Binding a helical face of a UPF0033 domain protein

An antibody at this site has to cover exposed hydrophobic side chains while accommodating the charged groups that lie among them. Burying nonpolar surface is generally favorable, but taking water from a charge is costly unless a polar partner replaces it. The target is a UPF0033 domain-containing protein from Ktedonobacterales, and its largely helical site sets proline, leucine and valine beside aspartate, lysine and arginine.

Target sequence: MEGSNTTIRPDKILDLGTEGCSRLLENIADALVDLAPGQVLLVIANDPAAPLDIKVWSRTTGNTLLQANLIENQYLIQKKRS

Starting antibody Fv: VH: QVQLQESGPGLVKPSETLSLTCTVSGFSISYLPLHWVRQAPGKGLEWLGVIITLGITNYNTPFTSRLTISVDTSKNQFSLKLSSVTAADTAVYYCARSIEIYIDHWGQGTLVTVSS VL: EIVLTQSPDFQSVTPKEKVTITCRASQSIGRNLHWYQQKPDQSPKLLIKHASTLESGIPSRFSGSGSGTDFTLTINSLEAEDAATYYCQQFYGPDGTFGQGTKLEIK

Computed backbone of the complex, before any changes:
């Protein structure tokens, strides 16, 4: 559930900094390849498109956006179960 | 500097497809989420949908069967198609962009009237 | 779907008075609520983002507060140019939604 204050330990961290939005979702998808279903990726992204891009992408792909912290620009994404 | 401008026919017949184009300047449409919002005369704002990078879309639930949003990056344009229109689709249509999950720039709006 | 309910729908107001508009979300949305002003025959304009952050260029008489489900837009000393319709908006949920609007008219 988005906006949860529960502390979740990620299995992998992807720090994208301020890289351009055209590669945001590609980088996230690439980072998920190495994870097992149900594992959690922490994404740090300062890209102004990231909040909505990640939200829409997670709905479309079935990967779960567990938490979005717009103050710290951090996103917890759970890899979909296949 | 950032500008969005809607264009398209102001009159559409019932059962036909409403088609609008938004021309964008001052930024590349590849980099930020792009929205369509409409407002029936005398009514409030209604969000229709968004297109984000890689052409991924999310449509407001009542419109999922009728709405298509697409981009033409070579022209810096994105478009709206709404099929099977009725008089209830008469509205001012706005294109818009968002940053940090809020809309920061709006087009001027274009009135589309659906009339038999 | 997250429903935003504004109150009041309409208010007749006197210049220089304090005006308060509320927006209630059907579920908690944190601070993910934004306020827009729409003057007659104009496009909406962003006033406040993330519940309380004033957009650049917006007069300081406007302020926002709240989190969770209850949000408030305040105009501390109303000016005649503030006669407009005000909308709250969220993209916390999968579908973005607007409140139904609050119209302010000058007495």
């Amino acid at each position: 559930m988005e906006g949860s204050n529960t502390t979740i330990r990620p299995d992998k961290i992807l720090d994208l900094g301020t890289e351009g939005c055209s590669r945001l979702l590609e980088n996230i998808a690439d980072a998920l390849v190495d994870l097992a279903p149900g594992q959690v990726l922490l994404v740090i992204a300062n890209d102004p498109a990231a909040p909505l891009d990640i939200k829409v992408w997670s709905r479309t792909t079935g990967n779960t956006l567990l938490q979005a912290n717009l103050i710290e620009n951090q996103y917890l994404i759970q890899k979909k179960r296949s | 500097q950032v500008q969005l401008q809607e264009s398209g026919p102001g009159l559409v017949k019932p059962s036909e497809t409403l088609s609008l184009t938004c021309t964008v300047s001052g930024f590349s449409i590849s980099y930020l989420p792009l929205h369509w919002v409409r407002q029936a005369p005398g009514k409030g704002l209604e969000w229709l949908g968004v297109i984000i990078t890689l052409g991924i879309t999310n449509y407001n639930t009542p419109f999922t069967s009728r709405l298509t949003i697409s981009v033409d990056t070579s022209k810096n344009q994105f478009s709206l198609k709404l099929s099977s229109v009725t008089a209830a689709d008469t509205a001012v249509y706005y294109c818009a962009r968002s940053i940090e999950i809020y809309i920061d720039h709006w087009g001027q709006g274009t009135l589309v009237t659906v009339s038999s | 779907e997250i429903v935003l309910t504004q109150s009041p729908d309409f208010q007749s107001v006197t210049p220089k008075e304090k005006v308060t508009i509320t927006c209630r979300a059907s579920q908690s949305i944190g601070r993910n609520l934004h306020w827009y002003q729409q003057k007659p025959d104009q496009s909406p304009k962003l006033l406040i983002k993330h519940a309380s952050t004033l957009e650049s260029g917006i007069p300081s008489r406007f302020s926002g507060s709240g989190s969770g489900t209850d949000f408030t837009l305040t105009i501390n000393s109303l000016e005649a140019e503030d006669a407009a319709t005000y909308y709250c908006q969220q993209f916390y949920g999968p579908d973005g939604t607007f409140g139904q609007g609050t119209k302010l008219e000058i007495k």

Numbering runs sequentially along each chain, not by an antibody scheme. All structures and binding effects here are inferred by computation, not observed in experiments.

At the start, heavy-chain loops cover target Pro48, Ala49, Pro51, Leu52 and Val56, among others, while light-chain CDR-L3 meets target Lys55 and Arg59. Each variant makes one substitution in the parent, the best design so far, and that substitution carries forward only if the variant becomes the parent.

1. Light-chain proline 94 to glycine alters a CDR-L3 residue that rests against target Arg59. Predicted affinity is essentially unchanged, and the parent stays. Glycine only grazes target Leu52, Lys55, Val56 and Arg59. That arginine gains a hydrogen bond from the light-chain Gly93 backbone and loses one from heavy-chain Asn58, so a more flexible loop may be exchanging interactions of similar worth.

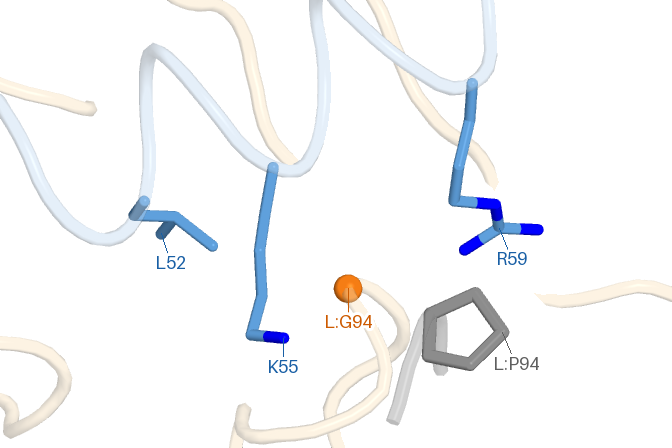
Light-chain proline 94 (gray) to glycine (orange) is shown with target Leu52, Lys55 and Arg59 (blue). Only one of the repeated predictions is pictured each time, with dashes for its possible hydrogen bonds; the description keeps to bonds found in a majority of the models.

2. Heavy-chain isoleucine 99 to threonine changes a CDR-H3 side chain that lies against target Pro48. The variant is about level with the parent by the score and is not kept. The smaller, more polar threonine hardly reaches the proline, which suggests that this contact contributes little.

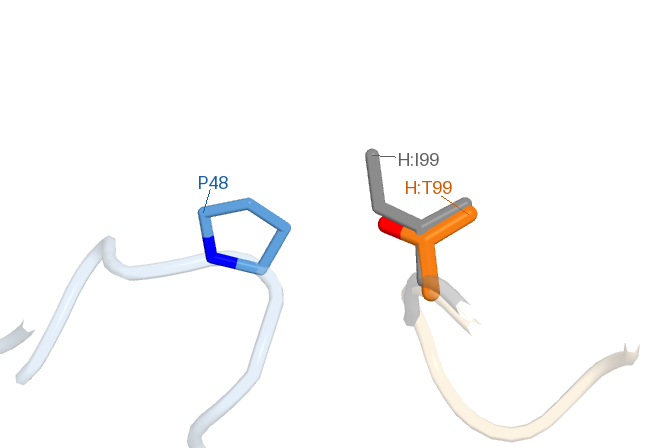
Heavy-chain isoleucine 99 to threonine is shown beside target Pro48.

3. Heavy-chain isoleucine 101 to tyrosine replaces a CDR-H3 residue in contact with target Pro51. Predicted affinity increases, and the variant becomes the parent. Tyrosine keeps that contact and adds target Leu52, Lys55 and Leu70, while heavy-chain Glu100 settles against target Pro51 and Leu70. The light-chain backbone loses a hydrogen bond from Tyr92 to target Lys55 and gains one from Pro94 to target Arg59. The likely benefit is that a long aromatic side chain spans more of this mostly nonpolar patch.

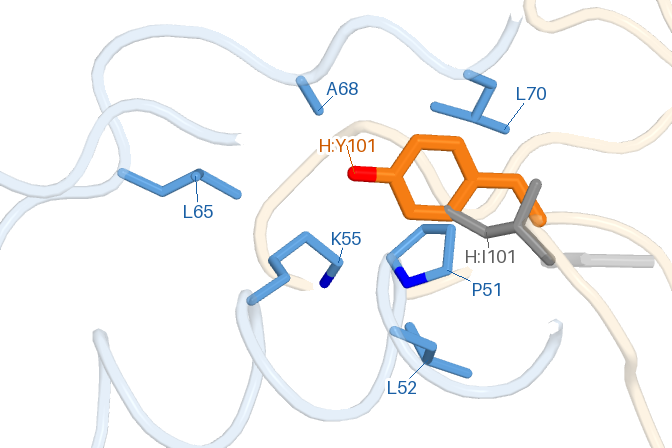
Heavy-chain isoleucine 101 to tyrosine is shown with target Pro51, Leu52, Lys55 and Leu70.

4. Light-chain phenylalanine 91 to glutamine affects a CDR-L3 ring with only glancing contact to target Leu52 and Lys55. The variant is a far poorer predicted binder, so phenylalanine stays. No reliable placement on the target emerges, leaving no new contacts to read. The ring may support the loop or shelter target Leu52 from water in a way that a flexible amide cannot.

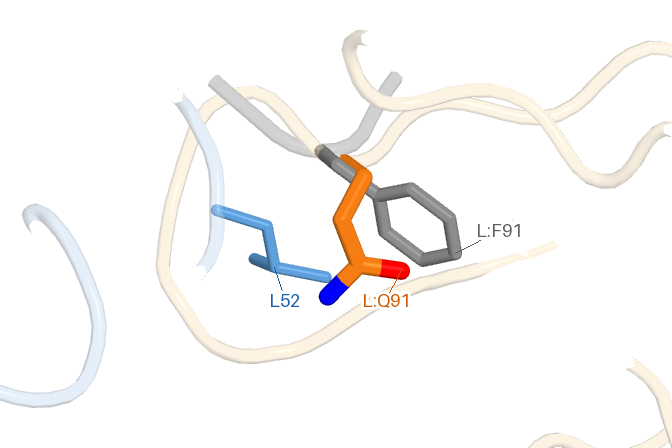
Light-chain phenylalanine 91 to glutamine is shown near target Leu52.

5. Heavy-chain glutamate 100 to phenylalanine changes a CDR-H3 residue that leans on target Pro51 and Leu70 and shares a backbone-to-backbone hydrogen bond with target Pro48. It comes out behind in the prediction and is dropped. The hydrogen bond survives, and the ring touches target Pro48 and Pro51 but not Leu70. Heavy-chain Ile52 and Ile56 also gain contact with target Trp57. These mixed changes do not clearly explain the decline.

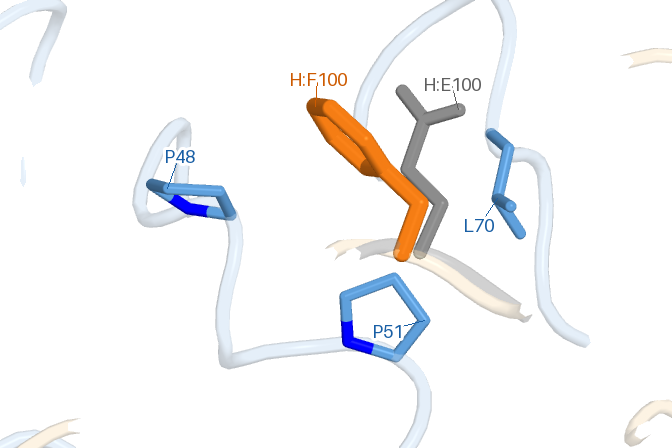
Heavy-chain glutamate 100 to phenylalanine is shown with target Pro48, Pro51 and Leu70.

6. Heavy-chain isoleucine 52 to valine shortens a CDR-H2 side chain that sits on target Asp53 and Val56. The prediction scarcely moves, and the parent is retained. Valine holds both contacts, and heavy-chain Ile56 now also meets target Val56. Either branched hydrophobic residue seems sufficient here.

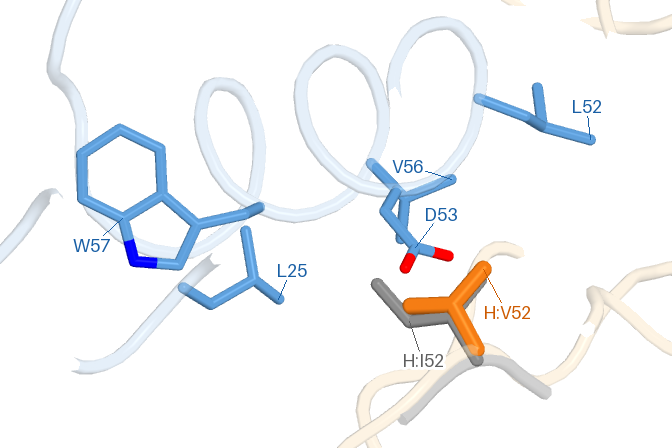
Heavy-chain isoleucine 52 to valine is shown with target Asp53, Val56 and Trp57.

7. Heavy-chain glutamate 100 to glycine removes the side chain from the residue touching target Pro51 and Leu70. Predicted binding holds steady, and the parent keeps glutamate. Glycine gives up both contacts but preserves the backbone hydrogen bond to target Pro48. The side chain thus appears dispensable, perhaps because its packing only just repays the cost of partly burying a charge.

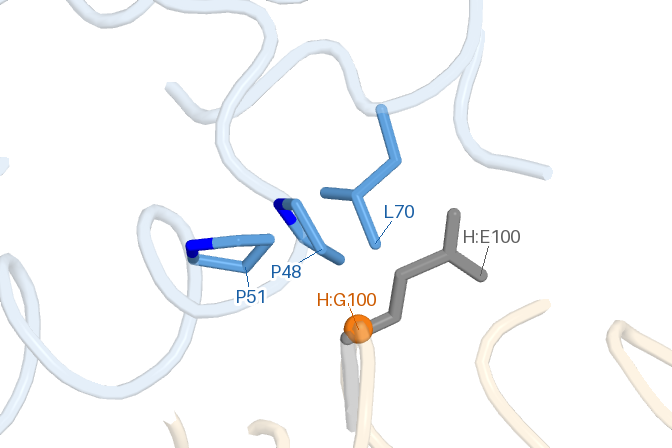
Heavy-chain glutamate 100 to glycine is shown with target Pro48, Pro51 and Leu70.

8. Heavy-chain tyrosine 31 to arginine alters a CDR-H1 residue that, in the parent, just brushes target Cys21, Ser22, Asp47 and Ala49. The variant is superior by the score and becomes the parent. Arginine is also loosely engaged, skimming target Gly20, Cys21 and Ala49, so direct contacts do not account for the gain. Longer-range attraction to acidic target residues is possible, but no salt bridge to it appears.

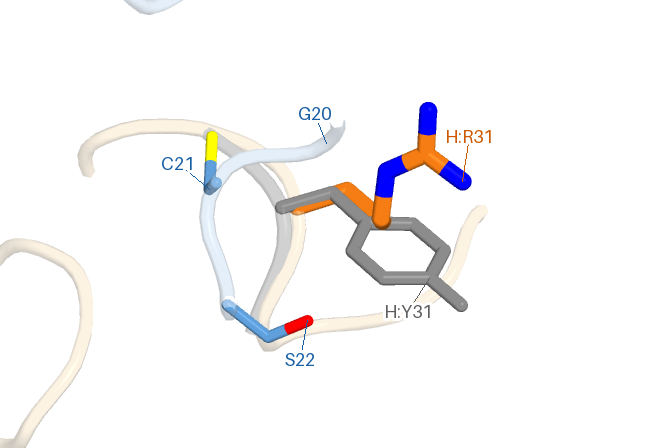
Heavy-chain tyrosine 31 to arginine is shown near target Gly20, Cys21 and Ser22.

9. Heavy-chain leucine 32 to isoleucine moves the branch point of a CDR-H1 side chain resting on target Ala49. The two designs are about even in the prediction, so leucine remains. Isoleucine makes only faint contact with the alanine, implying that a close fit here is not essential.

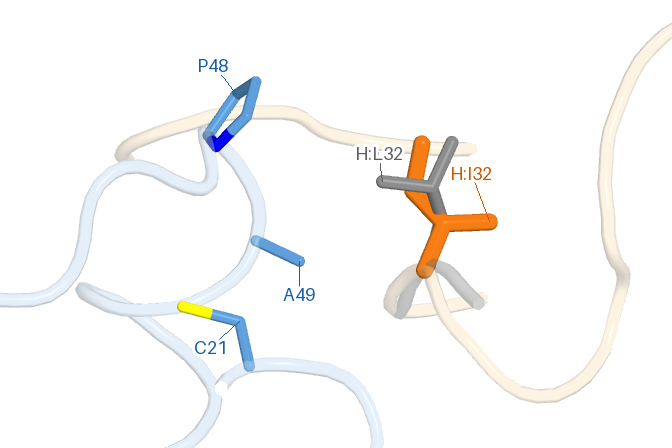
Heavy-chain leucine 32 to isoleucine is shown with target Cys21, Pro48 and Ala49.

10. Heavy-chain tyrosine 101 to leucine replaces the ring that covers target Pro51, Leu52, Lys55 and Leu70. The substitution is predicted to weaken binding and is not adopted. Leucine keeps the hydrophobic partners but misses the lysine, and heavy-chain Glu100 loses contact with target Pro51 and Leu70. Like isoleucine, leucine probably lacks the reach to occupy the whole patch.

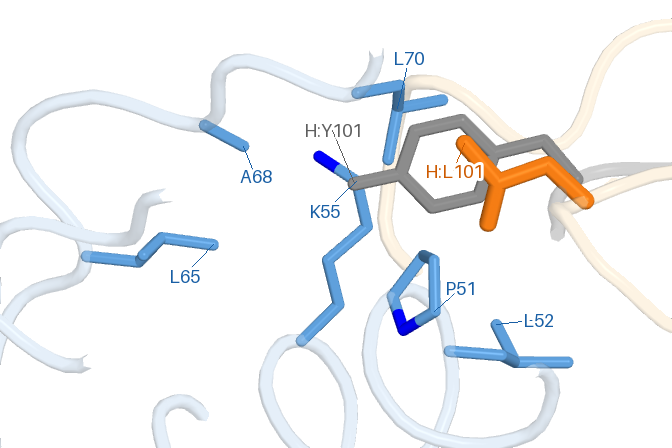
Heavy-chain tyrosine 101 to leucine is shown with target Pro51, Leu52, Lys55 and Leu70.

11. Heavy-chain glutamate 100 to isoleucine puts a branched hydrocarbon where glutamate meets target Pro51 and Leu70. Predicted affinity decreases sharply, and the parent stands. Isoleucine retains the backbone bond to target Pro48 and touches Pro51, but not Leu70. That loss is an unlikely cause, since glycine loses the same contact without penalty. Branching at the beta carbon restricts backbone geometry and may strain this loop.

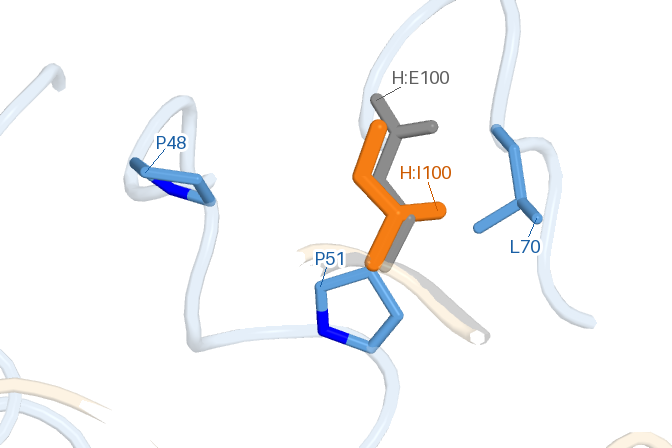
Heavy-chain glutamate 100 to isoleucine is shown with target Pro48, Pro51 and Leu70.

12. Heavy-chain proline 33 to serine changes a CDR-H1 residue nestled against target Ala49 and Leu52. The variant is far inferior by the score and is set aside. Its bound arrangement is too uncertain for contacts to be assigned. Proline plausibly supplies both a compact nonpolar surface and a constrained backbone, and serine offers neither.

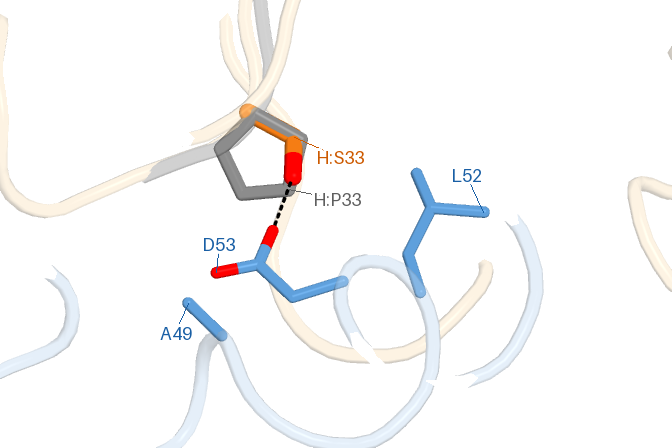
Heavy-chain proline 33 to serine is shown with target Ala49, Leu52 and Asp53.

13. Light-chain glycine 93 to threonine adds a side chain to a CDR-L3 residue whose backbone, in the parent, hydrogen-bonds to target Lys55. The variant comes out ahead in the prediction and becomes the parent. Threonine only skims target Lys55 and Arg59, and the glycine's hydrogen bond is gone, as is the one from heavy-chain Asn58 to target Arg59. However, light-chain Pro94 now lies against target Lys55 and Val56. The benefit may be indirect, with a less flexible loop seating its proline on the helix.

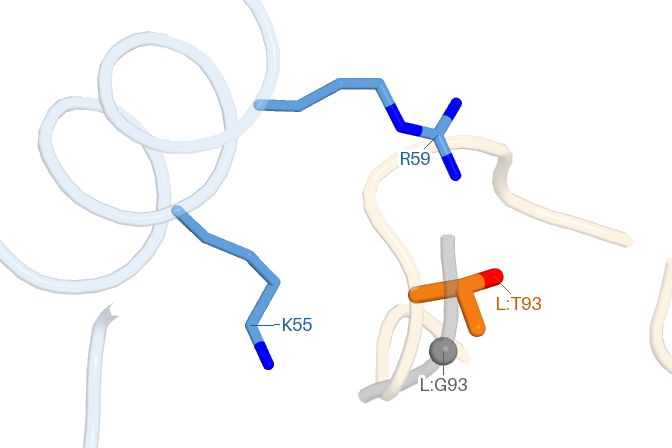
Light-chain glycine 93 to threonine is shown near target Lys55 and Arg59.

14. Heavy-chain proline 33 to tyrosine introduces a large ring where proline contacts target Ala49 and Leu52. This is predicted to weaken binding greatly, so proline stays. The complex cannot be modelled with confidence, and any explanation is tentative. Since both serine and tyrosine fare badly, proline's particular shape and rigidity probably matter more than size alone.

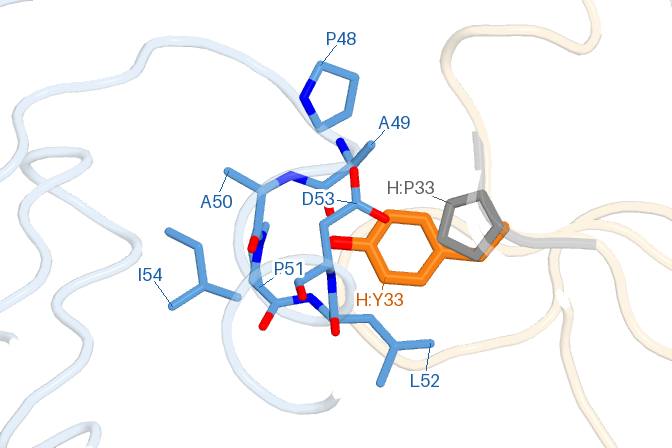
Heavy-chain proline 33 to tyrosine is overlaid on the parent's pose, with target residues Pro48 through Ile54.

15. Heavy-chain tyrosine 101 to phenylalanine takes the hydroxyl off a ring now touching target Pro51, Lys55 and Leu70. The result is a poorer predicted binder, and tyrosine is retained. Phenylalanine keeps those contacts and even adds target Glu2 and Leu52, so lost packing is not an evident cause. The hydroxyl seems to contribute, perhaps through extra reach or polarity near the lysine, although no hydrogen bond to it is identified.

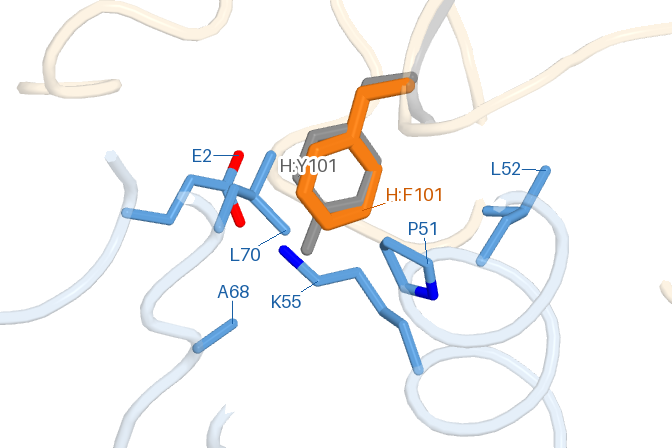
Heavy-chain tyrosine 101 to phenylalanine is shown with target Glu2, Pro51, Leu52, Lys55 and Leu70.

16. Heavy-chain glutamate 100 to tryptophan enlarges the residue that rests on target Pro51 and Leu70. Predicted affinity is much the same, and the parent is unchanged. Tryptophan spreads over target Asp47, Pro48, Pro51 and Leu70, with the backbone bond to Pro48 intact. There appears to be room for bulk but no net reward for it, so size alone cannot explain the phenylalanine and isoleucine results.

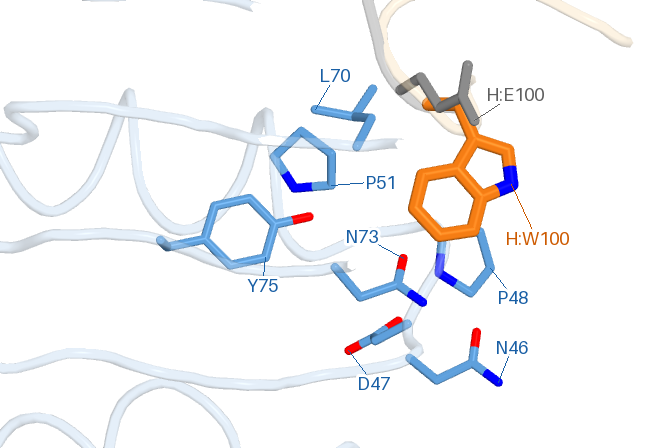
Heavy-chain glutamate 100 to tryptophan is shown with target Asp47, Pro48, Pro51 and Leu70.

17. Light-chain aspartate 95 to tyrosine replaces the CDR-L3 residue that forms a salt bridge with target Arg59. The variant falls far behind in the prediction and is not kept. Tyrosine lies against the arginine and hydrogen-bonds to it, but a neutral group apparently cannot stand in for the complementary charge.

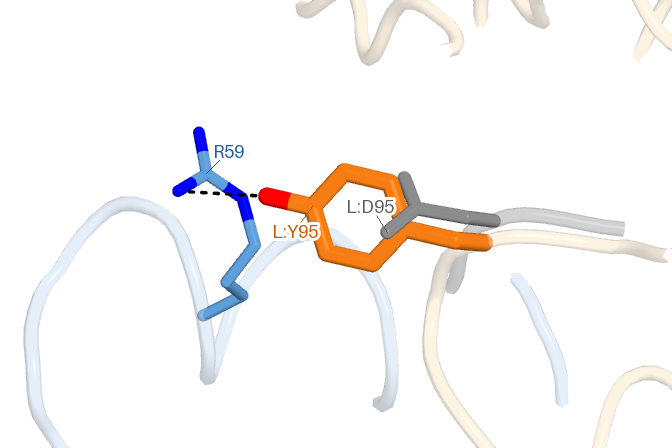
Light-chain aspartate 95 to tyrosine is shown beside target Arg59.

The best design overall is variant 13, which combines heavy-chain isoleucine 101 to tyrosine, heavy-chain tyrosine 31 to arginine and light-chain glycine 93 to threonine. It is a far better predicted binder than the start, and its interface is modelled with confidence.

Final sequence: VH: QVQLQESGPGLVKPSETLSLTCTVSGFSISRLPLHWVRQAPGKGLEWLGVIITLGITNYNTPFTSRLTISVDTSKNQFSLKLSSVTAADTAVYYCARSIEYYIDHWGQGTLVTVSS VL: EIVLTQSPDFQSVTPKEKVTITCRASQSIGRNLHWYQQKPDQSPKLLIKHASTLESGIPSRFSGSGSGTDFTLTINSLEAEDAATYYCQQFYTPDGTFGQGTKLEIK

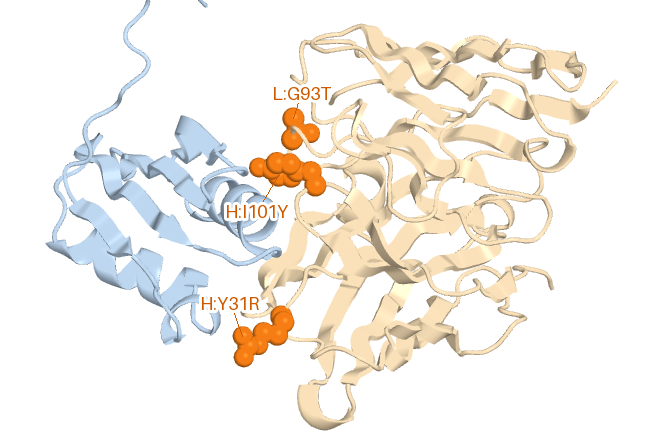
The final complex is shown with the target in pale blue, the binder in pale orange and the side chains that differ from the start as orange spheres.

On the nonpolar part of this target, the predictions favor three particular rings: heavy-chain Tyr101 across target Pro51, Lys55 and Leu70, heavy-chain Pro33 against target Ala49 and Leu52, and light-chain Phe91, which contacts target Leu52 in the final model. At the basic part, they favor the negative charge of light-chain Asp95 opposite target Arg59, and threonine over glycine at light-chain position 93. Arginine is preferred to tyrosine at heavy-chain position 31, for reasons the contacts leave open. The final model also has backbone hydrogen bonds from heavy-chain Glu100 to target Pro48 and from light-chain Tyr92 to target Lys55.

The predictions tolerate modest substitutions at heavy-chain positions 32, 52 and 99, and glycine at light-chain position 94, though that is tested only before its neighbor becomes threonine. Heavy-chain position 100 accepts glutamate, glycine or tryptophan, but disfavors phenylalanine and especially isoleucine. The predictions also argue against an aliphatic residue or phenylalanine at heavy-chain position 101, and strongly against serine or tyrosine at heavy-chain position 33, glutamine at light-chain position 91, and exchanging the charge at light-chain position 95 for a neutral ring.